Interviewer: The target is a DUF3219 domain-containing protein from Paenibacillus.

Target sequence: MTHSDTPVLIRLGDLEIQATQYEDKLFSPSGNSSEPERKWISFDFVITGGQEYHDVTTLLYHPTVEVQVPDRQLQFQAAVHNYFTSVPRLEKDSDTVDVHLELIETIPSNG

Starting binder sequence: NLSEEERMRNIRIRLEITAQHLRFLFRRLYRAIEENASDEEFDEIVNWMEDSFDLAENFFRNNGMTVQLRILRAKRRYFYSLVREYRRRRQ

This is the structural model for those sequences.
């Protein structure tokens, strides 16, 4: 059976995620701005309700996270732009949750 | 460098993530206490909660969220009281 979607590997810090519905694009600040374009990615993934949920969630406490998408040759620092899950309660370690995550590139404000 | 709107969105989302995650951790702690979890299993949950409180306090402090930080610290003291009670019970 030929798979209609190919998972995309995404590294968030030290975590590895197999993502589906992956999309990336570049934002150009509005109009004739001289500001650099910023990377944006959007994707879905499934995690279990124990250690994996804990690891992903605590990573997202941070203001930024390092993103790597090797198949797309992308590496950048990003901030959470959107996040939601399909399951409000996790009763067992084997329970799963569907996650949607959007990340937008941050550029250091150092002059 | 995030716009003001992007920064406020990011903080709101991370606040929601933090709240949801701490509820998950307290639920796991309550269950472990109710079920008389082994010292090893209980200590793992305590370690998760310690790390999460440290991260949440840093998040709130770094963003000037003083009311939320005060509430979080009260929750942290309550968490410690549960830990002390459980460990005393098992001596």
């Amino acid at each position: 059976m030929t798979h209609s979607d190919t998972p995309v590997l995404i590294r968030l810090g030290d975590l590895e995620i197999q993502a589906t519905q992956y999309e990336d694009k570049l934002f150009s600040p509005s109009g004739n701005s001289s500001e650099p374009e910023r990377k944006w990615i959007s994707f879905d993934f499934v995690i279990t309700g124990g250690q994996e949920y804990h690891d992903v969630t605590t990573l997202l406490y941070h203001p930024t996270v390092e993103v790597q998408v090797p198949d797309r040759q992308l590496q950048f620092q990003a901030a959470v732009h959107n996040y939601f899950t399909s399951v409000p309660r996790l009763e067992k370690d084997s329970d799963t949750v569907d996650v949607h995550l959007e990340l937008i590139e941050t550029i250091p404000s150092n002059g | 460098n995030l716009s003001e709107e992007e920064r406020m969105r990011n903080i709101r989302i991370r606040l929601e993530i933090t709240a949801q995650h701490l509820r998950f951790l307290f639920r796991r702690l309550y269950r472990a206490i109710e079920e008389n979890a082994s010292d090893e299993e209980f200590d793992e949950i305590v370690n998760w909660m310690e790390d999460s409180f440290d991260l949440a306090e840093n998040f709130f402090r770094n963003n000037g969220m003083t009311v939320q930080l005060r509430i979080l610290r009260a929750k942290r003291r309550y968490f410690y009281s549960l830990v002390r009670e459980y460990r005393r019970r098992r001596q």

Designer: Every structure and every mutation's effect discussed here is computed, not measured.

Interviewer: The first round is A56V, where the binder's second helix rests against target Y61. Would that loosen its hold?

Designer: Yes, the predicted hold weakens, so the starting design stays as the baseline. V56 still packs against Y61. The contacts don't explain the loss, though a branched side chain may fit this spot less comfortably than alanine.

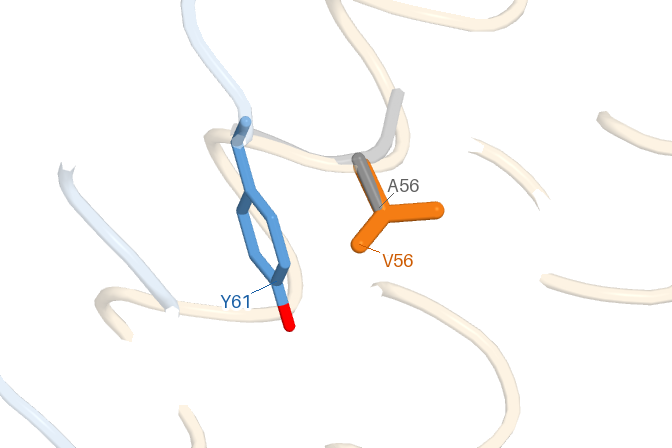
A56V beside target Y61, with the old side chain in gray, the new one in orange and target residues in blue. Dashes in these pictures mark polar contacts in a single prediction; only those that persist from model to model count as bonds in the text.

Interviewer: Binder T18, in the first helix, also lies against Y61. How does T18A stack up against the baseline?

Designer: Behind it in predicted binding. Alanine keeps the contact, but may cover less of the aromatic ring than threonine does.

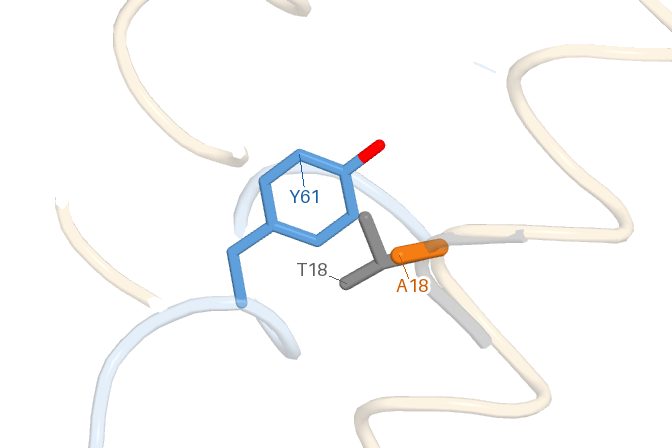
T18A next to target Y61.

Interviewer: Binder S52 only grazes target H54, T58 and Y61. Is binding impaired by S52T?

Designer: Yes, in the prediction. T52 settles against Y61, and new contacts appear elsewhere, including a hydrogen bond from binder Q20 to target T85. Nothing there accounts for the decline, and added contacts evidently don't guarantee improvement.

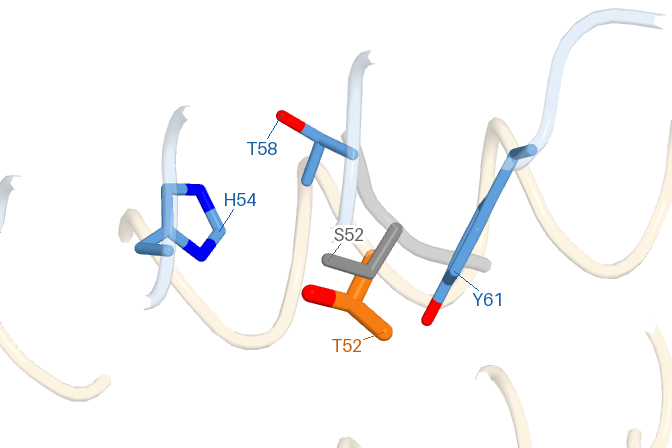
S52T with target H54, T58 and Y61.

Interviewer: Binder W48 lies across target G50, Q51 and H54. Would W48A compromise the hold?

Designer: Yes, the computed hold is far weaker. Alanine hardly reaches H54 and loses the other two. Tryptophan's broad ring probably covers the start of this target helix in a way a methyl group cannot.

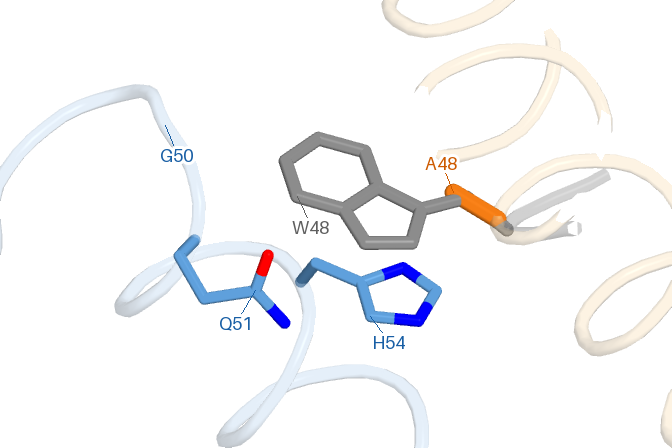
W48A with target G50, Q51 and H54.

Interviewer: Next come I17H and T18I together. Binder I17 nestles against target L60, Y61 and Y83, while T18 touches Y61. How does the pair compare?

Designer: It is predicted to fall far behind. H17 keeps those neighbors and hydrogen-bonds to the backbone of target T57, and I18 still meets Y61. Binder H21 trades its hydrogen bond with target H54 for one with T57. A polar ring may suit this greasy patch poorly, but either mutation could be responsible.

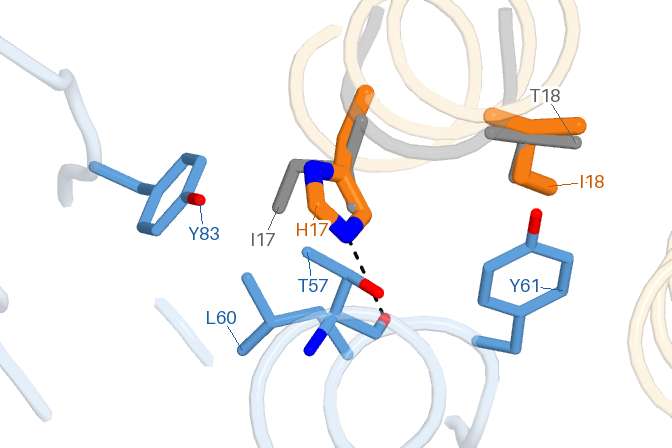
I17H and T18I among target T57, L60, Y61 and Y83.

Interviewer: Binder R9 rests on target H81 and hydrogen-bonds to its backbone. Binder R14 bonds to the backbone of target Y61 and H62 and leans on P63. Do R9F and R14Y together impair binding?

Designer: Severely, by prediction. F9 only brushes H81 and N82. Y14 bonds to the target's L60 backbone instead and packs against L60, Y61 and V80. Binder N1 and N10 lose their bonds to the target backbone too. Aromatic rings probably cannot reproduce arginine's reach and hydrogen bonding, though the two effects aren't separable.

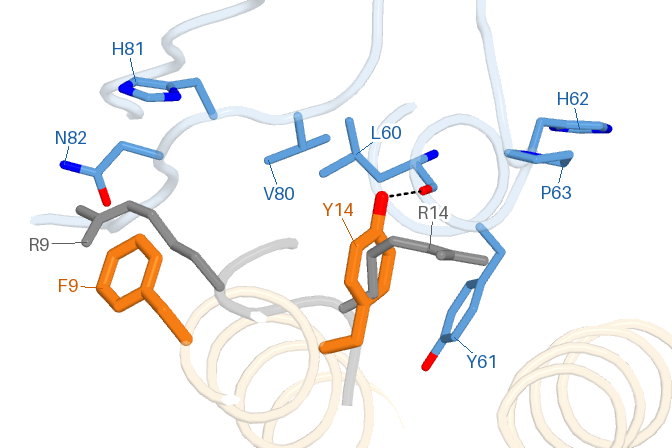
R9F and R14Y with target L60, Y61, H62, P63, V80, H81 and N82.

Interviewer: Binder L2, in the opening loop, touches target A79 and T106. Would L2F weaken the grip?

Designer: Unlikely; the predicted grip is about the same, and the baseline keeps leucine. F2 lies against target R38 and I104 instead. Binder E6 gives up its salt bridge to R38 and hydrogen-bonds to target H81. This end seems able to rearrange at little cost.

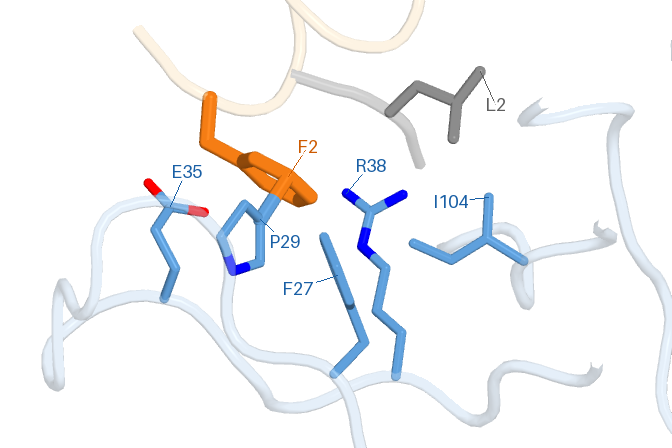
L2F near target R38 and I104, with the old binder laid onto the new pose.

Interviewer: Now L2S replaces that same leucine, alongside L55Y. Binder L55 sits against target T58 and Y61. Where does this variant stand?

Designer: Behind the baseline, as modelled. S2 hydrogen-bonds to target E35, while Y55 keeps its neighbors and adds H62. Binder N1 loses its backbone bond to target I107, and the E6 salt bridge goes again. The cost could come from a less anchored loop, the bulkier ring at 55, or both.

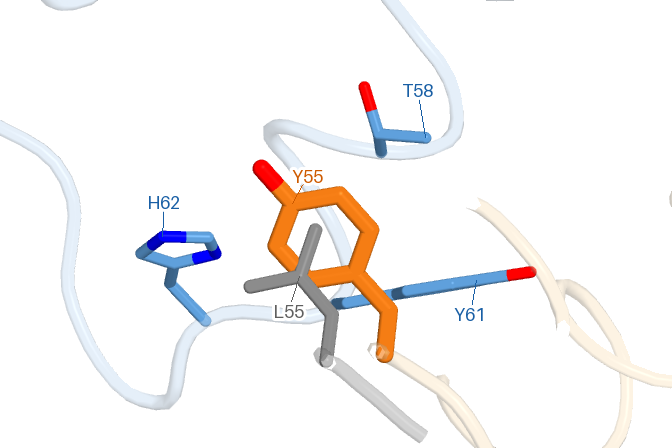
L55Y, one of the two mutations, with target T58, Y61 and H62.

Interviewer: Back to binder W48, over target G50, Q51 and H54. Does binding suffer with W48R?

Designer: It is predicted to, though less than with alanine. R48 packs against Q51 and H54 and hydrogen-bonds to Q51, but misses G50. Binder R28 also loses its salt bridge with target D93. A long side chain seems to replace only part of the ring's coverage.

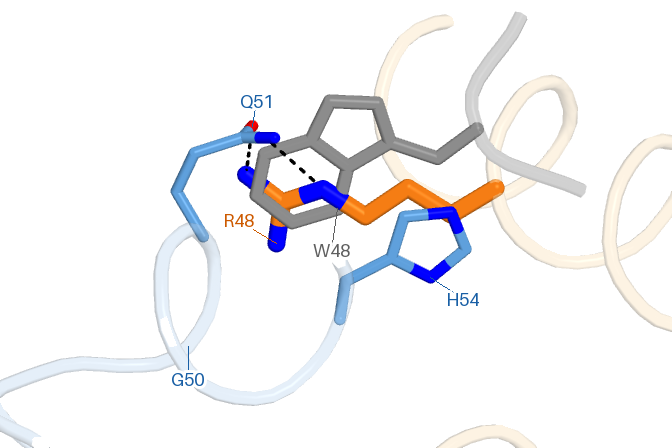
W48R with target G50, Q51 and H54.

Interviewer: Would R9T with R14Q compromise the hold? These replace the arginines bonded to the target backbone at H81 and at Y61 and H62.

Designer: Yes, the expected loss is large. T9 scarcely meets H81. Q14 bonds to the L60 backbone and touches Y61, but the original hydrogen bonds are gone. Polarity alone seems insufficient at one or both positions.

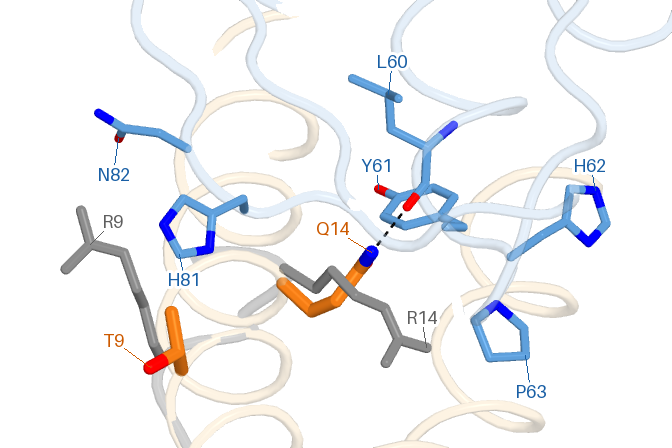
R9T and R14Q with target L60, Y61, H62, P63 and H81.

Interviewer: How does R9Y with L55H fare? The old residues contact target H81, and target T58 and Y61, respectively.

Designer: Far below the baseline in predicted binding. Y9 merely skims H81 and N82, and H55 shifts from T58 toward H62 while keeping Y61. This large drop comes with R14 intact, which points toward R9 mattering, although L55H may share the blame.

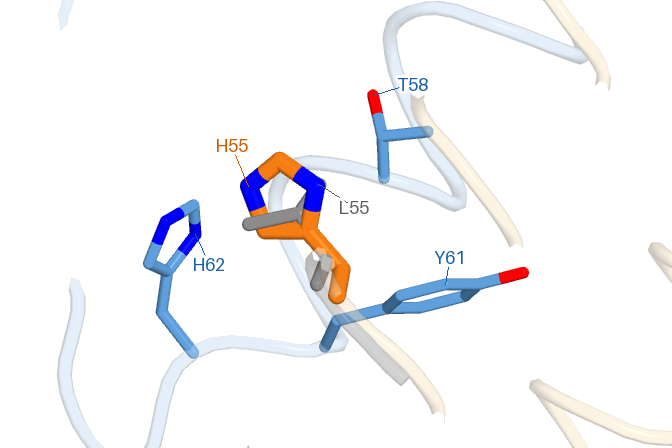
L55H, one of the two mutations, with target T58, Y61 and H62.

Interviewer: R14L changes the arginine bonded to target Y61 and H62, and I17H the isoleucine against L60, Y61 and Y83. Is binding impaired?

Designer: Heavily, according to the prediction. L14 packs against L60 and Y61 but has no side-chain donor for hydrogen bonds. H17 again bonds to the T57 backbone, and binder H21 loses its bonds to target H54 and Y61. Both variants containing H17 disturb H21, suggesting that these neighbors on the helix influence each other.

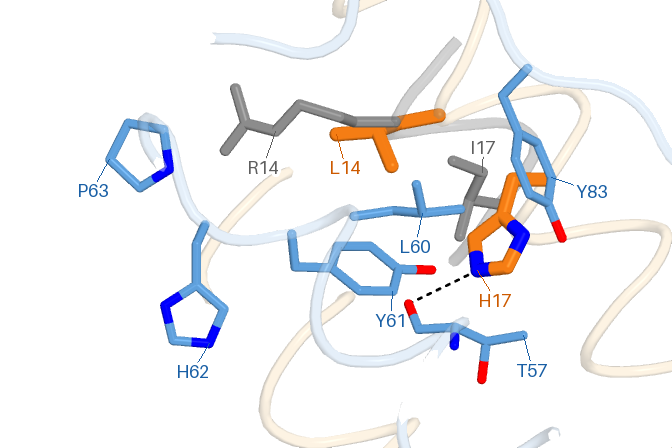
R14L and I17H with target T57, L60, Y61, H62, P63 and Y83.

Interviewer: Binder N1 makes a backbone hydrogen bond with target I107 and touches S109. Binder F24 packs against target Y53 and L90. Would N1G with F24Y loosen the hold?

Designer: Unlikely; the predicted hold tightens, and this becomes the baseline. G1 loses S109 but keeps the I107 bond, which needs no side chain. Y24 preserves the ring's packing and adds a hydrogen bond to the backbone of target G50. Nearby, binder W48 bonds to target Q51, and binder D51 to target H54. The added hydroxyl is a plausible cause, but neither mutation appears alone.

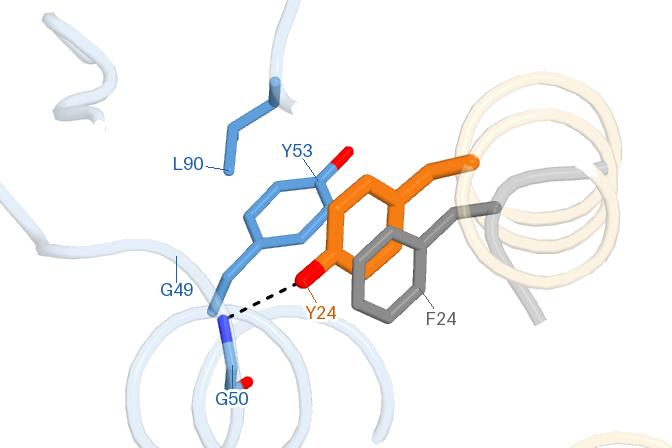
F24Y, one of the two mutations, with target G49, G50, Y53 and L90.

Interviewer: Binder E6 forms a salt bridge with target R38, and binder D51 touches and hydrogen-bonds to target H54. How does E6Q with D51S compare with the new baseline?

Designer: Roughly level in the prediction, so neither is carried forward. Q6 hydrogen-bonds to R38, as does the backbone of binder G1, and S51 still bonds to H54. Neutral polar groups seem able to stand in for these charges.

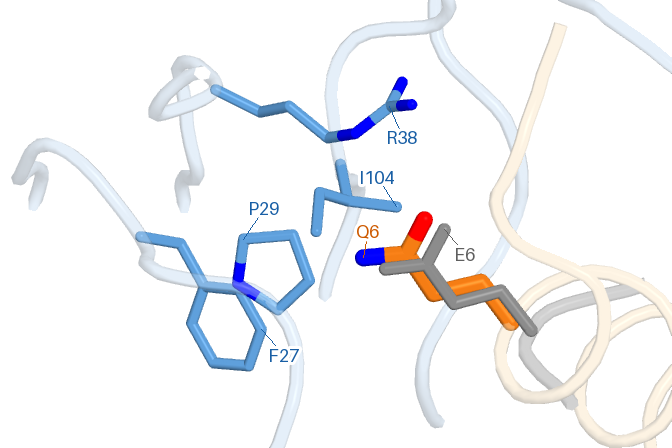
E6Q, one of the two mutations, near target R38 and I104.

Interviewer: Does D51H with L55Q impair binding? Binder D51 meets target H54, and L55 meets T58 and Y61.

Designer: Yes, computed binding declines. H51 keeps the H54 bond and reaches T58. Q55 leaves T58, stays on Y61 and hydrogen-bonds to target H62. Every replacement of L55 reaches H62 and accompanies a loss, so leucine may fit best, but each comes with a second mutation.

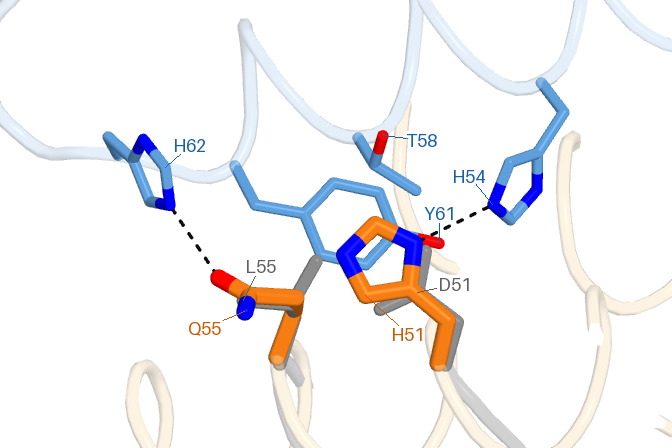
D51H and L55Q with target H54, T58, Y61 and H62.

Interviewer: Binder N10 hydrogen-bonds to the backbone of target V80. Would N10S compromise the hold?

Designer: Probably not; the modelled hold is about the same, and asparagine stays. S10 loses the bond and only grazes target A79 and V80. Binder I13 gains packing against V80 and H81, which may compensate.

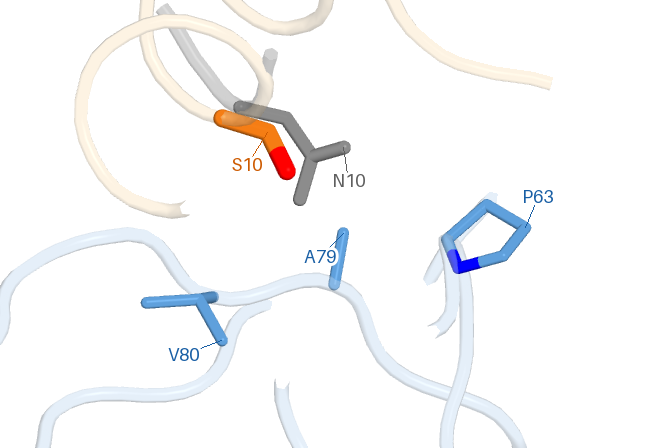
N10S with target P63, A79 and V80.

Interviewer: Take G1H with R14T. Binder G1 bonds to the target's I107 backbone, and R14 to that of Y61 and H62. How do they stack up?

Designer: Far behind in predicted binding. H1 keeps its backbone bond and touches target S109, whereas T14 hardly reaches L60 and Y61. Binder H21 also stops packing against Y61. R14T is the likelier cause, since every variant lacking that arginine falls steeply, though it is never changed alone.

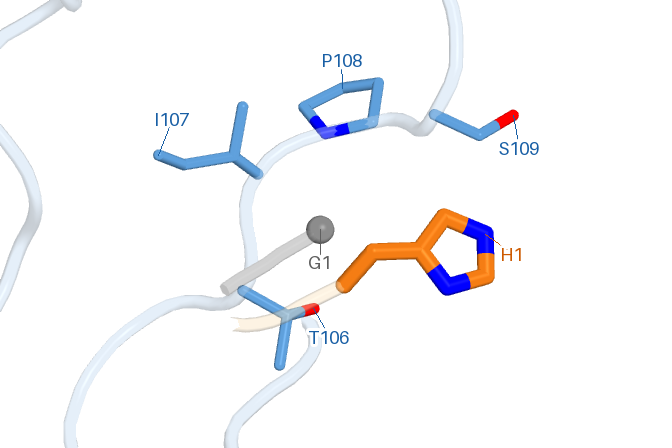
G1H, one of the two mutations, with target T106, I107, P108 and S109.

Interviewer: Binder E44, in the second helix, sits close to target D93, another negative residue. Is binding impaired by E44K?

Designer: Not at all; it is predicted to improve, and the mutation joins the baseline. K44 forms a salt bridge with D93, probably turning repulsion into attraction. The gain comes even though binder E41 now lies near that same aspartate.

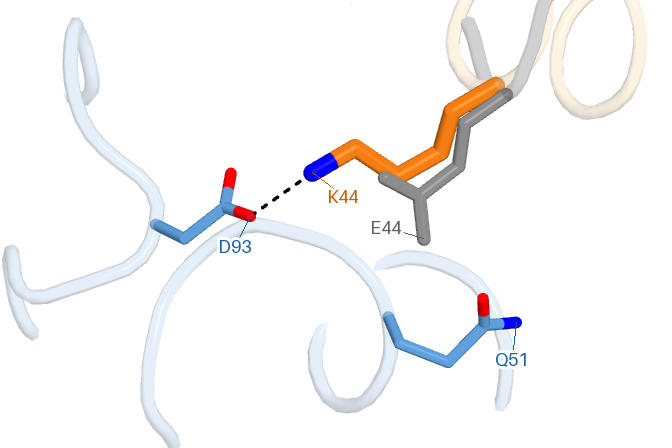
E44K with target Q51 and D93.

Interviewer: Which design comes out best overall?

Designer: The one carrying N1G, F24Y and E44K. It is predicted to bind better than the start, with a confidently modelled interface.

Final binder sequence: GLSEEERMRNIRIRLEITAQHLRYLFRRLYRAIEENASDEEFDKIVNWMEDSFDLAENFFRNNGMTVQLRILRAKRRYFYSLVREYRRRRQ

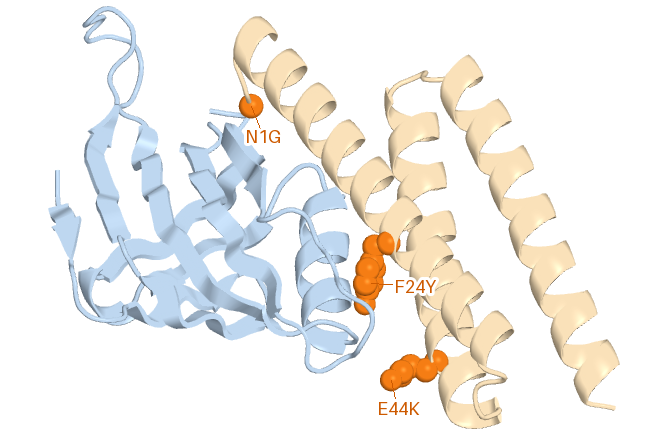
The final complex, with the target in pale blue, the binder in pale orange and side chains that differ from the start as orange spheres.

Interviewer: What does this target want from a binder?

Designer: The predictions favor close packing along the target helix from Q51 to Y61. Binder W48 supplies a broad ring at one end, the clearest requirement from a single mutation. Around target Y61, they favor threonine at binder 18, serine at 52 and alanine at 56. Paired mutations also support nonpolar I17 and L55, and arginines at 9 and 14 that reach the target backbone.

Tyrosine at binder 24 appears to suit target Y53, L90 and G50, combining packing with a hydrogen bond. The target's acidic loop at E91 and D93 favors positive partners, here binder R28, R31 and K44. Binder positions 1, 2, 6, 10 and 51 look more forgiving.

The changes to avoid, as predicted, are shrinking W48, adding branched bulk at 52 or 56, and placing an acid at 44 beside target D93. Less certainly, avoid histidine at 17 and replacing either R9 or R14.